# Designing a nanobody against a RelE/ParE family toxin

The target is a type II toxin-antitoxin system RelE/ParE family toxin from Hyphomicrobiales.

Target sequence: MNIRFSNAARRGLKAMPAKDQAAMVAKLIRYTDNGEGDVVKLTDQPGYRLRHGNSRAVFELIDGIYVIKVAHRREVYR

Starting nanobody, numbered sequentially along the chain: QVQLVETGGGLVQAGGSLRLSCAASGRQLYPSYLAWFRQAPGTEREFVALINKRQFGVYADSVKGRFVISRDNDKNMAYLQMNSLKSEDTAIYYCGAIHPLFEDKTNAEAWTPYWGQGTQVTVSS

Co-folded model of the target and the binder:
Amino acid sequence: MNIRFSNAARRGLKAMPAKDQAAMVAKLIRYTDNGEGDVVKLTDQPGYRLRHGNSRAVFELIDGIYVIKVAHRREVYR
Amino acid sequence: QVQLVETGGGLVQAGGSLRLSCAASGRQLYPSYLAWFRQAPGTEREFVALINKRQFGVYADSVKGRFVISRDNDKNMAYLQMNSLKSEDTAIYYCGAIHPLFEDKTNAEAWTPYWGQGTQVTVSS
């Protein structure tokens, strides 16, 4: 069970308040552990999206979770 | 009224090691997640590591392979073993706890961590 972050995802996490970073990482762990979470499969691109408040994590299931991007919901696709 | 107290910080030479401890206290407190964050002067607080009750830890890339998070669930303690320390690891290290009381996919406040006061780590070159 692995969770890895791209450079973009790390920058996006750092831009968030620490409370939201902690919650996002905890929710990613929960999803890898038991498949539970506010996760949807993306329709216009490969991968999945996990929600925490107004923040989103976009990830793929490649040897665990590979987080591609973390951003505000208005910016997550651009 | 959850309290988190960090200890174990100090001054260490580059290449050295330190072990941080975090004691979580409060009635009926069994945090689902315990975390370490850090903040260097002039920067925002950044993620270091987070661990669940089953000892599964997640690390920032900058510390992976050098730092090890662990916890003692019976004592509500978290630990951060920091090895091969670099000057860029200099920061105040904060312990955090997340204990959602119910499962709610949309309730962001249930996932808000409690934070400690922090402990200073200074790595000299």
């Amino acid at each position: 069970m692995n969770i890895r972050f791209s450079n973009a995802a790390r920058r996006g996490l750092k831009a968030m308040p620490a409370k939201d970073q902690a919650a996002m990482v905890a929710k990613l762990i929960r999803y890898t552990d038991n498949g539970e979470g506010d996760v949807v499969k993306l329709t216009d691109q490969p991968g999945y999206r996990l929600r925490h408040g107004n923040s989103r994590a976009v990830f793929e299931l490649i040897d665990g979770i590979y987080v591609i991007k973390v951003a505000h919901r208005r910016e997550v696709y651009r | 009224q959850v309290q988190l107290v960090e200890t174990g910080g100090g001054l260490v030479q580059a290449g050295g090691s330190l072990r941080l401890s975090c004691a979580a206290s409060g009635r009926q407190l069994y945090p689902s997640y315990l975390a370490w964050f850090r903040q260097a002067p002039g920067t925002e607080r950044e993620f270091v590591a987070l661990i669940n009750k089953r000892q599964f830890g997640v690390y920032a890339d900058s510390v992976k392979g050098r730092f090890v998070i662990s916890r003692d669930n019976d004592k509500n303690m978290a630990y951060l073993q920091m090895n091969s320390l670099k000057s860029e690891d200099t920061a105040i290290y904060y312990c955090g706890a997340i204990h959602p009381l119910f499962e709610d996919k949309t309730n962001a406040e249930a996932w808000t961590p409690y934070w400690g006061q922090g402990t200073q780590v200074t790595v000299s070159s």

All structures and effects on binding described here are computed predictions, not measurements.

## Step 1: A108D and A110D

Q: How do A108D and A110D change predicted binding?

A: They boost it greatly, and both are carried forward. In the binder's CDR3, A108 only grazes target H52. D108 rests against that histidine, forms salt bridges with target K27 and R51, and hydrogen-bonds to the backbone of G53. Position 110 makes no lasting contact as either residue. A carboxylate meeting a basic patch is the likely source of the gain, although the two mutations are not separated here.

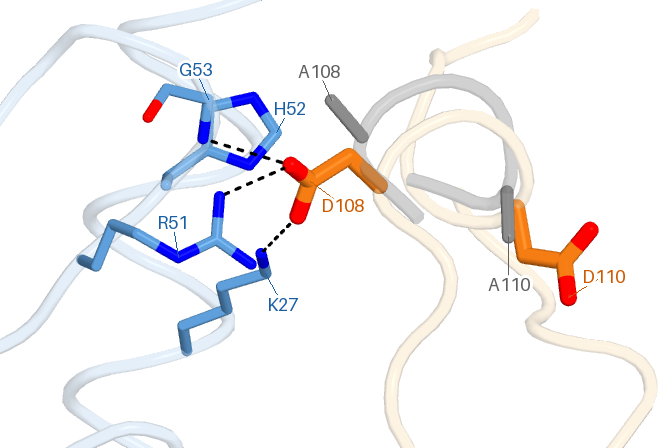
A108D and A110D with target K27, R51, H52 and G53, showing old side chains in gray, new ones in orange and target residues in blue. Dashes in these pictures mark polar contacts in a single prediction; the text counts only contacts that most of the models share.

## Step 2: F56L and D110A

Q: Are F56L and D110A predicted to be beneficial, detrimental or neutral?

A: Strongly detrimental, so the step 1 design stays. The binder's F56, in CDR2, covers hydrophobic target residues M1, I3 and I29, while D110 has no regular partner. The variant cannot be placed reliably on the target. Leucine may cover the patch less well than a broad ring, but an indirect role for D110 cannot be excluded.

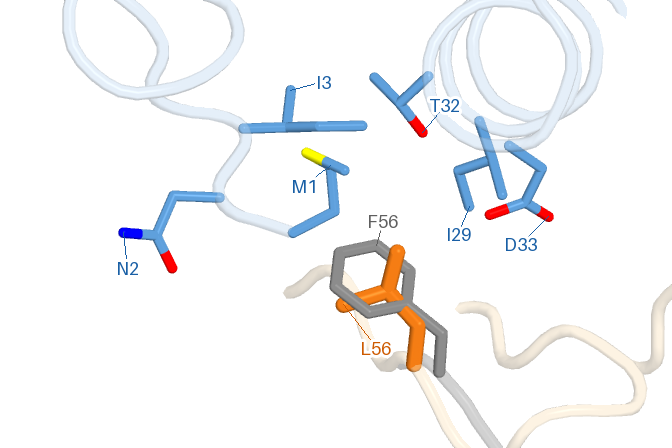
F56L with target M1, I3, I29 and D33.

## Step 3: V58Y and W111D

Q: Does predicted binding rise after V58Y and W111D?

A: No, it falls sharply, and neither is kept. In CDR2, V58 touches target I3, F5, V25 and I29, whereas tyrosine touches F5, R10 and V25. In CDR3, W111 lies across target A26, K27 and R30, and aspartate keeps none of these contacts. The binder shifts, and its D108 loses target R51 and H52. Removing the large indole from the target's helix is a plausible cause.

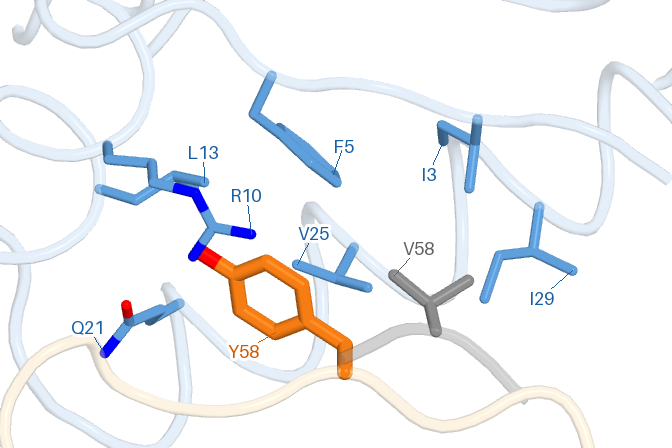
V58Y with target I3, F5, R10, V25 and I29.

## Step 4: N52F and T106Q

Q: Do N52F and T106Q raise, lower or preserve modelled binding?

A: They lower it greatly and are dropped. The binder's N52, in CDR2, sits against target I29, and T106, in CDR3, makes no stable contact. The variant docks differently, with F52 on target A18, Q21 and A22, and Q106 in a backbone hydrogen bond with target N7. The original arrangement may lack room for a ring at 52.

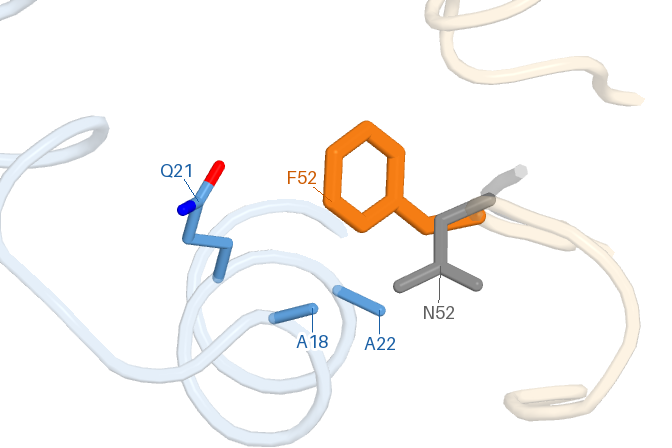
N52F with target A18, Q21 and A22, the old binder overlaid on the new pose.

## Step 5: P31I and T106D

Q: What happens to predicted affinity when P31I and T106D are introduced?

A: It holds about steady, so the step 1 design remains the best design so far. Neither position 31, in CDR1, nor position 106 engages the target consistently before or after. Elsewhere, binder F47 gains a backbone hydrogen bond with target Q21, while D108 loses its salt bridges and its contact with H52. The contacts do not explain why that loss costs so little.

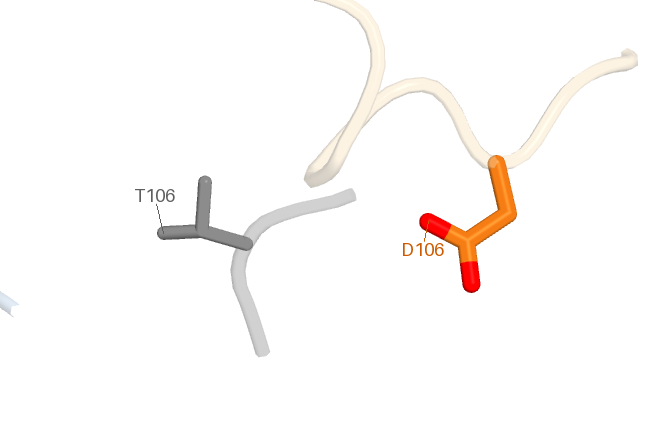
T106D, with the old binder overlaid on the new pose and no target residue near enough to draw.

## Step 6: V58Y and D108S

Q: What do V58Y and D108S do to expected affinity?

A: They reduce it steeply and are set aside. No dependable complex emerges, so the new contacts are unknown. Tyrosine adds bulk where binder V58 meets the hydrophobic surface around target F5 and V25. Serine removes the charge that pairs with target K27 and R51, which could account for the drop, though both mutations may contribute.

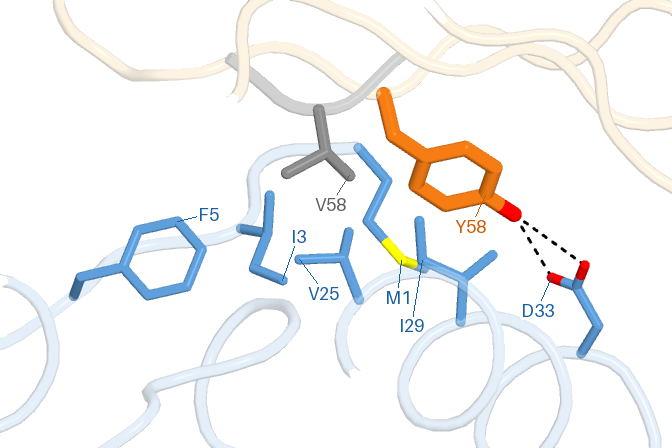
V58Y with target I3, F5, V25 and I29.

## Step 7: R54I and P113D

Q: How do R54I and P113D alter computed binding?

A: They erode it badly, and neither is retained. Position 54, in CDR2, only brushes target D33 as either arginine or isoleucine. Position 113, in CDR3, stays against target K19, but the aspartate forms no salt bridge with it. Binder Y33 and N52 lose target I29, and R45 loses A18, although new contacts appear elsewhere. Replacing the rigid proline may unsettle the loop, and isoleucine offers no charge to complement target D33.

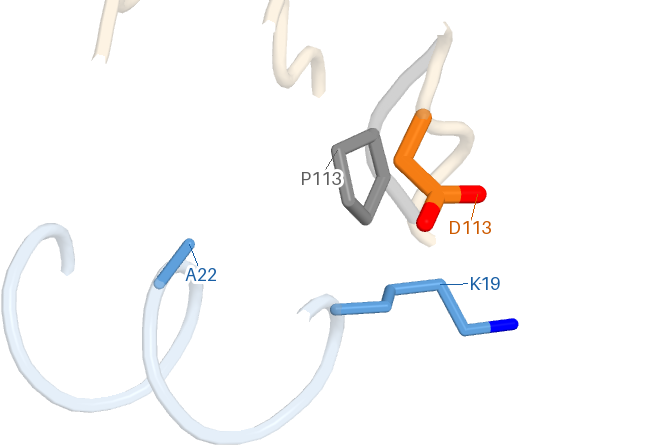
P113D with target K19 and A22.

## Step 8: Y33V and T106D

Q: Which label fits the predicted effect of Y33V and T106D: beneficial, detrimental or neutral?

A: Detrimental, by a wide margin, so the pair is discarded. The binder's Y33, in CDR1, rests on target A26 and I29, while T106 has no settled contact. The variant yields no trustworthy pose. Since T106D is part of a neutral pair in step 5, suspicion falls on valine, which may be too short to reach the helix as tyrosine does.

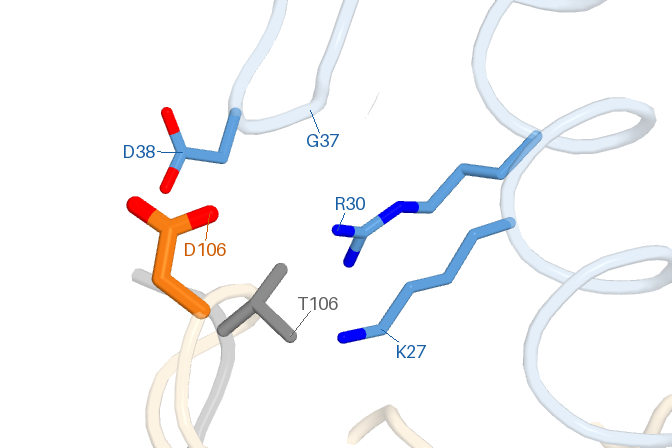
T106D with target K27, R30, G37 and D38.

## Step 9: Y33S and F56L

Q: Is binding predicted to rise with Y33S and F56L?

A: No, it falls a long way, and the step 1 design stands. Binder S33 gives up target I29 and only skims A26. L56 loses target I3 and makes glancing contact with M1, I29 and D33. Binder L50 trades target A22 for I29. Removing both aromatic rings probably leaves this hydrophobic surface poorly covered.

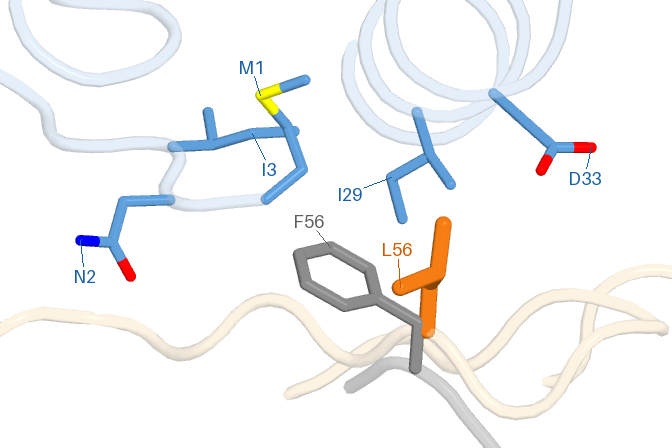
F56L with target M1, I3, I29 and D33.

## Step 10: F56Y and D108G

Q: Should F56Y and D108G be expected to raise, lower or preserve binding?

A: They lower predicted binding markedly, so both are dropped. The variant's position on the target is too uncertain to assign contacts. Tyrosine adds a polar hydroxyl to the ring that meets target M1, I3 and I29. Glycine removes the carboxylate serving target K27 and R51 and may loosen CDR3. Either could be costly.

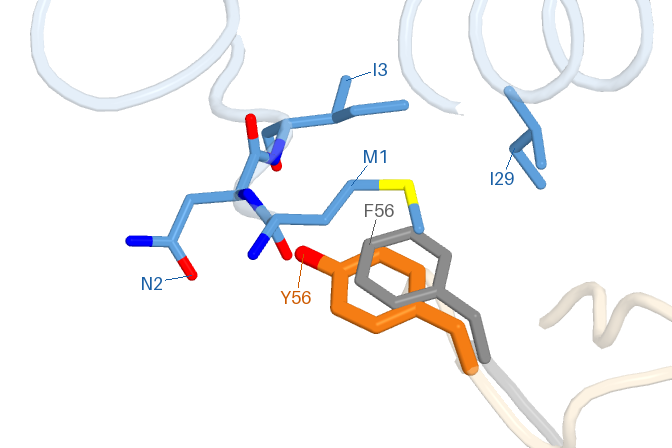
F56Y with target M1, I3 and I29, the variant overlaid on the earlier design's pose.

## Step 11: R54L and D108S

Q: Where does modelled affinity go with R54L and D108S?

A: It falls heavily, and neither mutation is kept. Binder R54 has only a marginal contact with target D33, whereas D108 is closely engaged with target K27, R51, H52 and G53. No reliable pose is found. As in steps 6 and 10, this fits a need for negative charge at 108, though leucine's share is unknown.

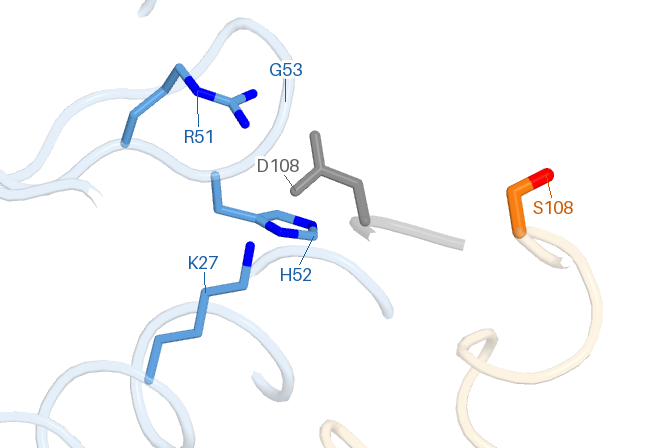
D108S with target K27, R51, H52 and G53, the variant overlaid on the earlier design's pose.

## Step 12: Y33L and E103Q

Q: What do Y33L and E103Q do to predicted affinity?

A: They reduce it greatly and are not carried forward. Binder L33 keeps target A26 but loses I29, and binder F56 also comes away from I29. In CDR3, E103's faint contact with target E36 becomes a faint contact between Q103 and R30. Together with the valine and serine variants, this suggests that hydrophobicity at 33 cannot replace the ring's size and shape.

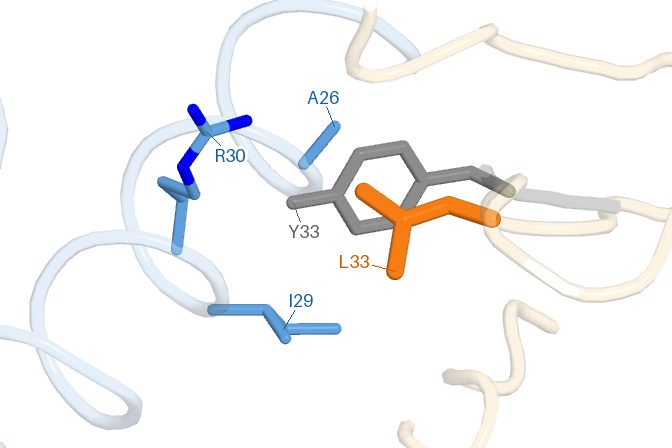
Y33L with target A26, I29 and R30.

## Step 13: F56L and W111T

Q: How do F56L and W111T change expected binding?

A: They erode it severely, leaving the step 1 design in place. No credible docking is obtained. Both mutations shrink a large aromatic contact: binder F56 on target M1, I3 and I29, and binder W111 on target A26, K27 and R30. Leucine and threonine probably bury too little of these surfaces.

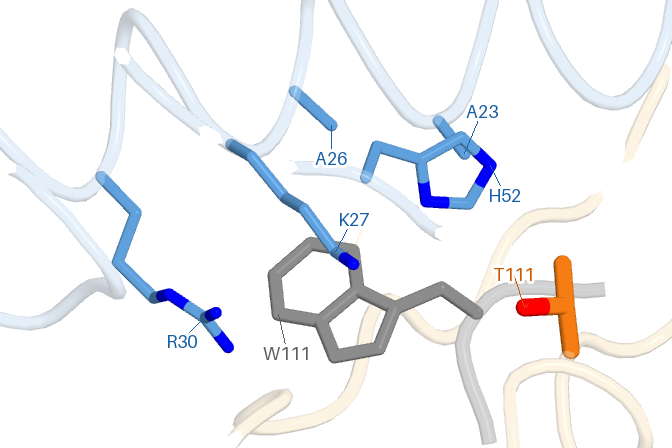
W111T with target A26, K27 and R30.

## Step 14: V58Y and T106D

Q: Does the prediction class V58Y and T106D as beneficial, detrimental or neutral?

A: Plainly beneficial. Both join D108 and D110 in the new best design so far. Binder Y58 gives up target I3 and I29, keeps F5 and V25, and reaches R10, with which neighbouring Y59 gains a backbone hydrogen bond. Where T106 had no firm contact, D106 forms a salt bridge with target R30, nestles against K27, G37 and D38, and makes backbone hydrogen bonds involving K27 and D38.

Binder Y33 loses target I29, L50 loses A26, and K64 approaches the like-charged R10, but the gains appear to outweigh these costs. Neither mutation can take sole credit. Both occur in earlier pairs that bring no improvement, so their value seems to depend on the accompanying changes.

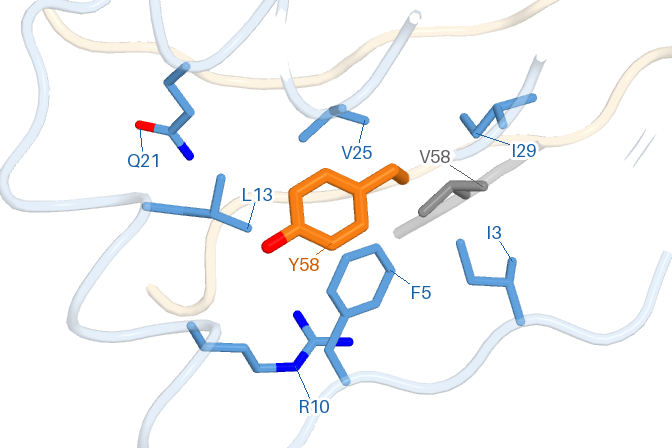
V58Y with target F5, R10, V25 and I29.

## Step 15: F56Y and D108A

Q: Does computed binding go up after F56Y and D108A?

A: No, it drops far below the step 14 design, which stays. Binder Y56 keeps target M1 but loses I3 and I29, perhaps because its hydroxyl suits that nonpolar patch poorly. A108 loses the salt bridges to target K27 and R51 and the hydrogen bond to G53, and hardly reaches H52. Both sites lose contacts, so the blame cannot be divided.

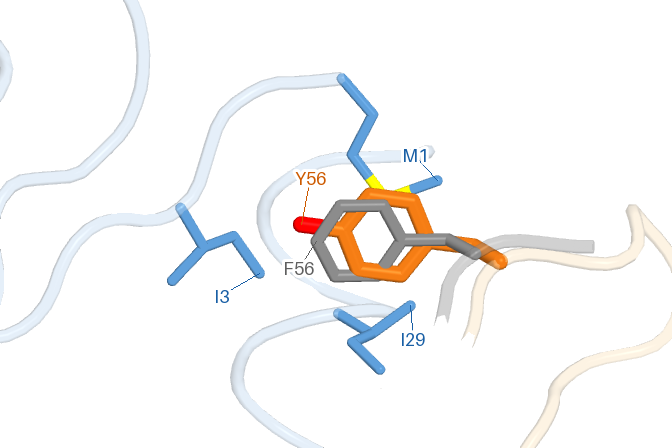
F56Y with target M1, I3 and I29.

## Step 16: Y58S and W111R

Q: Will Y58S and W111R raise, lower or preserve predicted binding?

A: They lower it drastically and are dropped. The variant has no convincing placement. Serine is probably too small to span target F5, R10 and V25 as binder Y58 does. Arginine puts a positive charge where binder W111 lies against target K27 and R30, which would be expected to repel it.

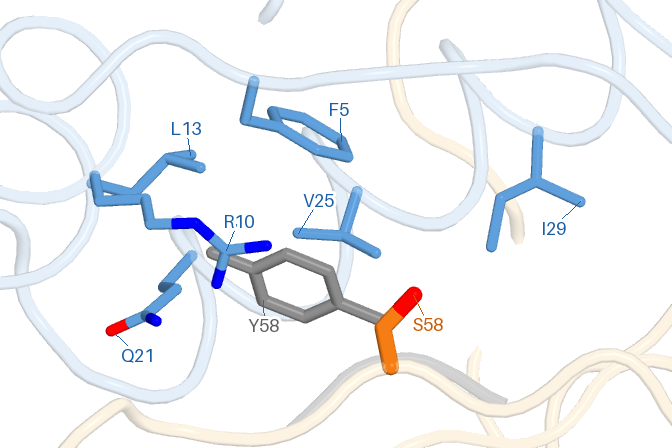
Y58S with target F5, R10 and V25, the variant overlaid on the earlier design's pose.

## Step 17: Y33N and R54N

Q: What becomes of expected affinity with Y33N and R54N?

A: It falls substantially, and neither is adopted. In the best design so far, binder Y33 touches target A26 and hydrogen-bonds to its backbone, while N33 keeps only the touch. Binder R54 has a salt bridge with target D33, which becomes a hydrogen bond with N54. CDR3 also loses backbone hydrogen bonds with target K27 and R30, suggesting that the shorter side chains disturb the wider fit.

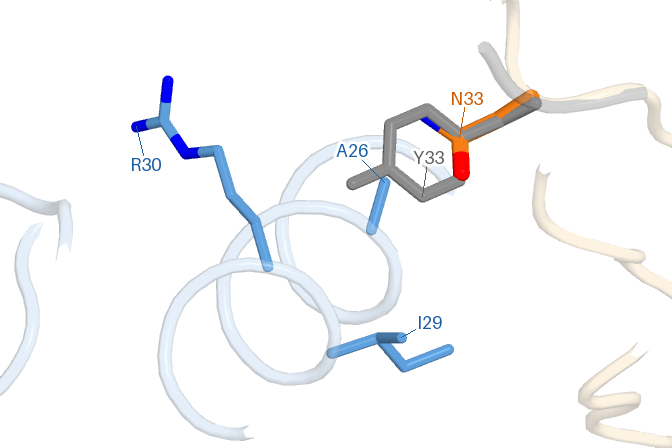
Y33N with target A26, I29 and R30.

## Step 18: Y58W and D104N

Q: What effect do Y58W and D104N have on modelled affinity?

A: They reduce it clearly, though not drastically, and are not kept. Binder W58 retains target F5 and V25 but exchanges R10 for L13, and Y59 loses its backbone hydrogen bond with R10. Position 104, in CDR3, only grazes target R30 and E36 either way. The weaker hold on R10 may explain the decline, though the lost charge at 104 could also matter.

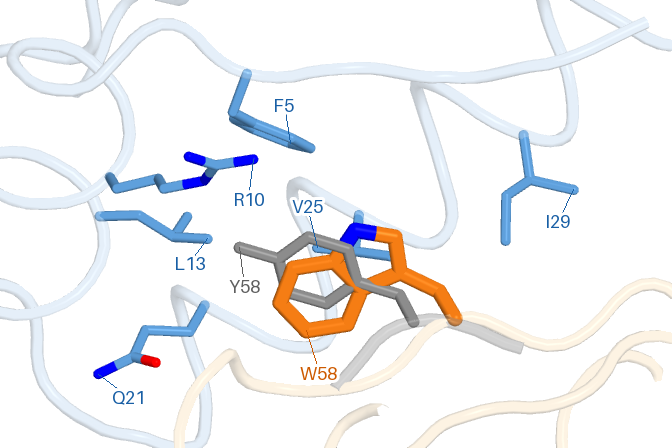
Y58W with target F5, R10, L13 and V25.

## What this target wants from a binder

The best design overall comes from step 14. It carries V58Y, T106D, A108D and A110D, and is predicted to bind far better than the start, with a confidently modelled interface.

Final sequence: QVQLVETGGGLVQAGGSLRLSCAASGRQLYPSYLAWFRQAPGTEREFVALINKRQFGYYADSVKGRFVISRDNDKNMAYLQMNSLKSEDTAIYYCGAIHPLFEDKDNDEDWTPYWGQGTQVTVSS

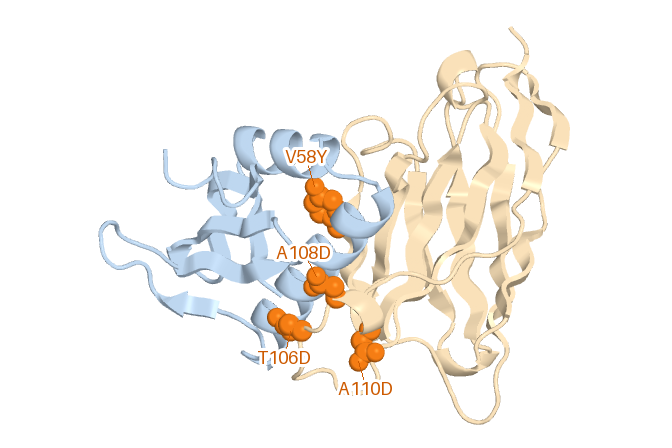
The final complex, with the target pale blue, the binder pale orange and side chains that differ from the start as orange spheres.

The predictions favor acidic CDR3 side chains facing the target's basic residues: binder D108 for K27 and R51, and D106 for R30. D110 is retained but has no evident contact. Binder R54 and D61 add salt bridges to target D33 and R10, respectively.

They also favor aromatic side chains, with binder Y33 on target A26, F56 on M1, I3 and I29, Y58 on F5, R10 and V25, and W111 along A26, K27 and R30. Framework residues F37 and F47 cover target A18 and A22, while the binder's small N52 meets I29 and P113 meets K19.

The predictions disfavor variants that shrink these rings, put a charge at 111, neutralize 108 or replace R54. Even related aromatics, tyrosine at 56 and tryptophan at 58, appear only in variants predicted to bind less well. Because every step changes two residues, these preferences are inferences from pairs of mutations.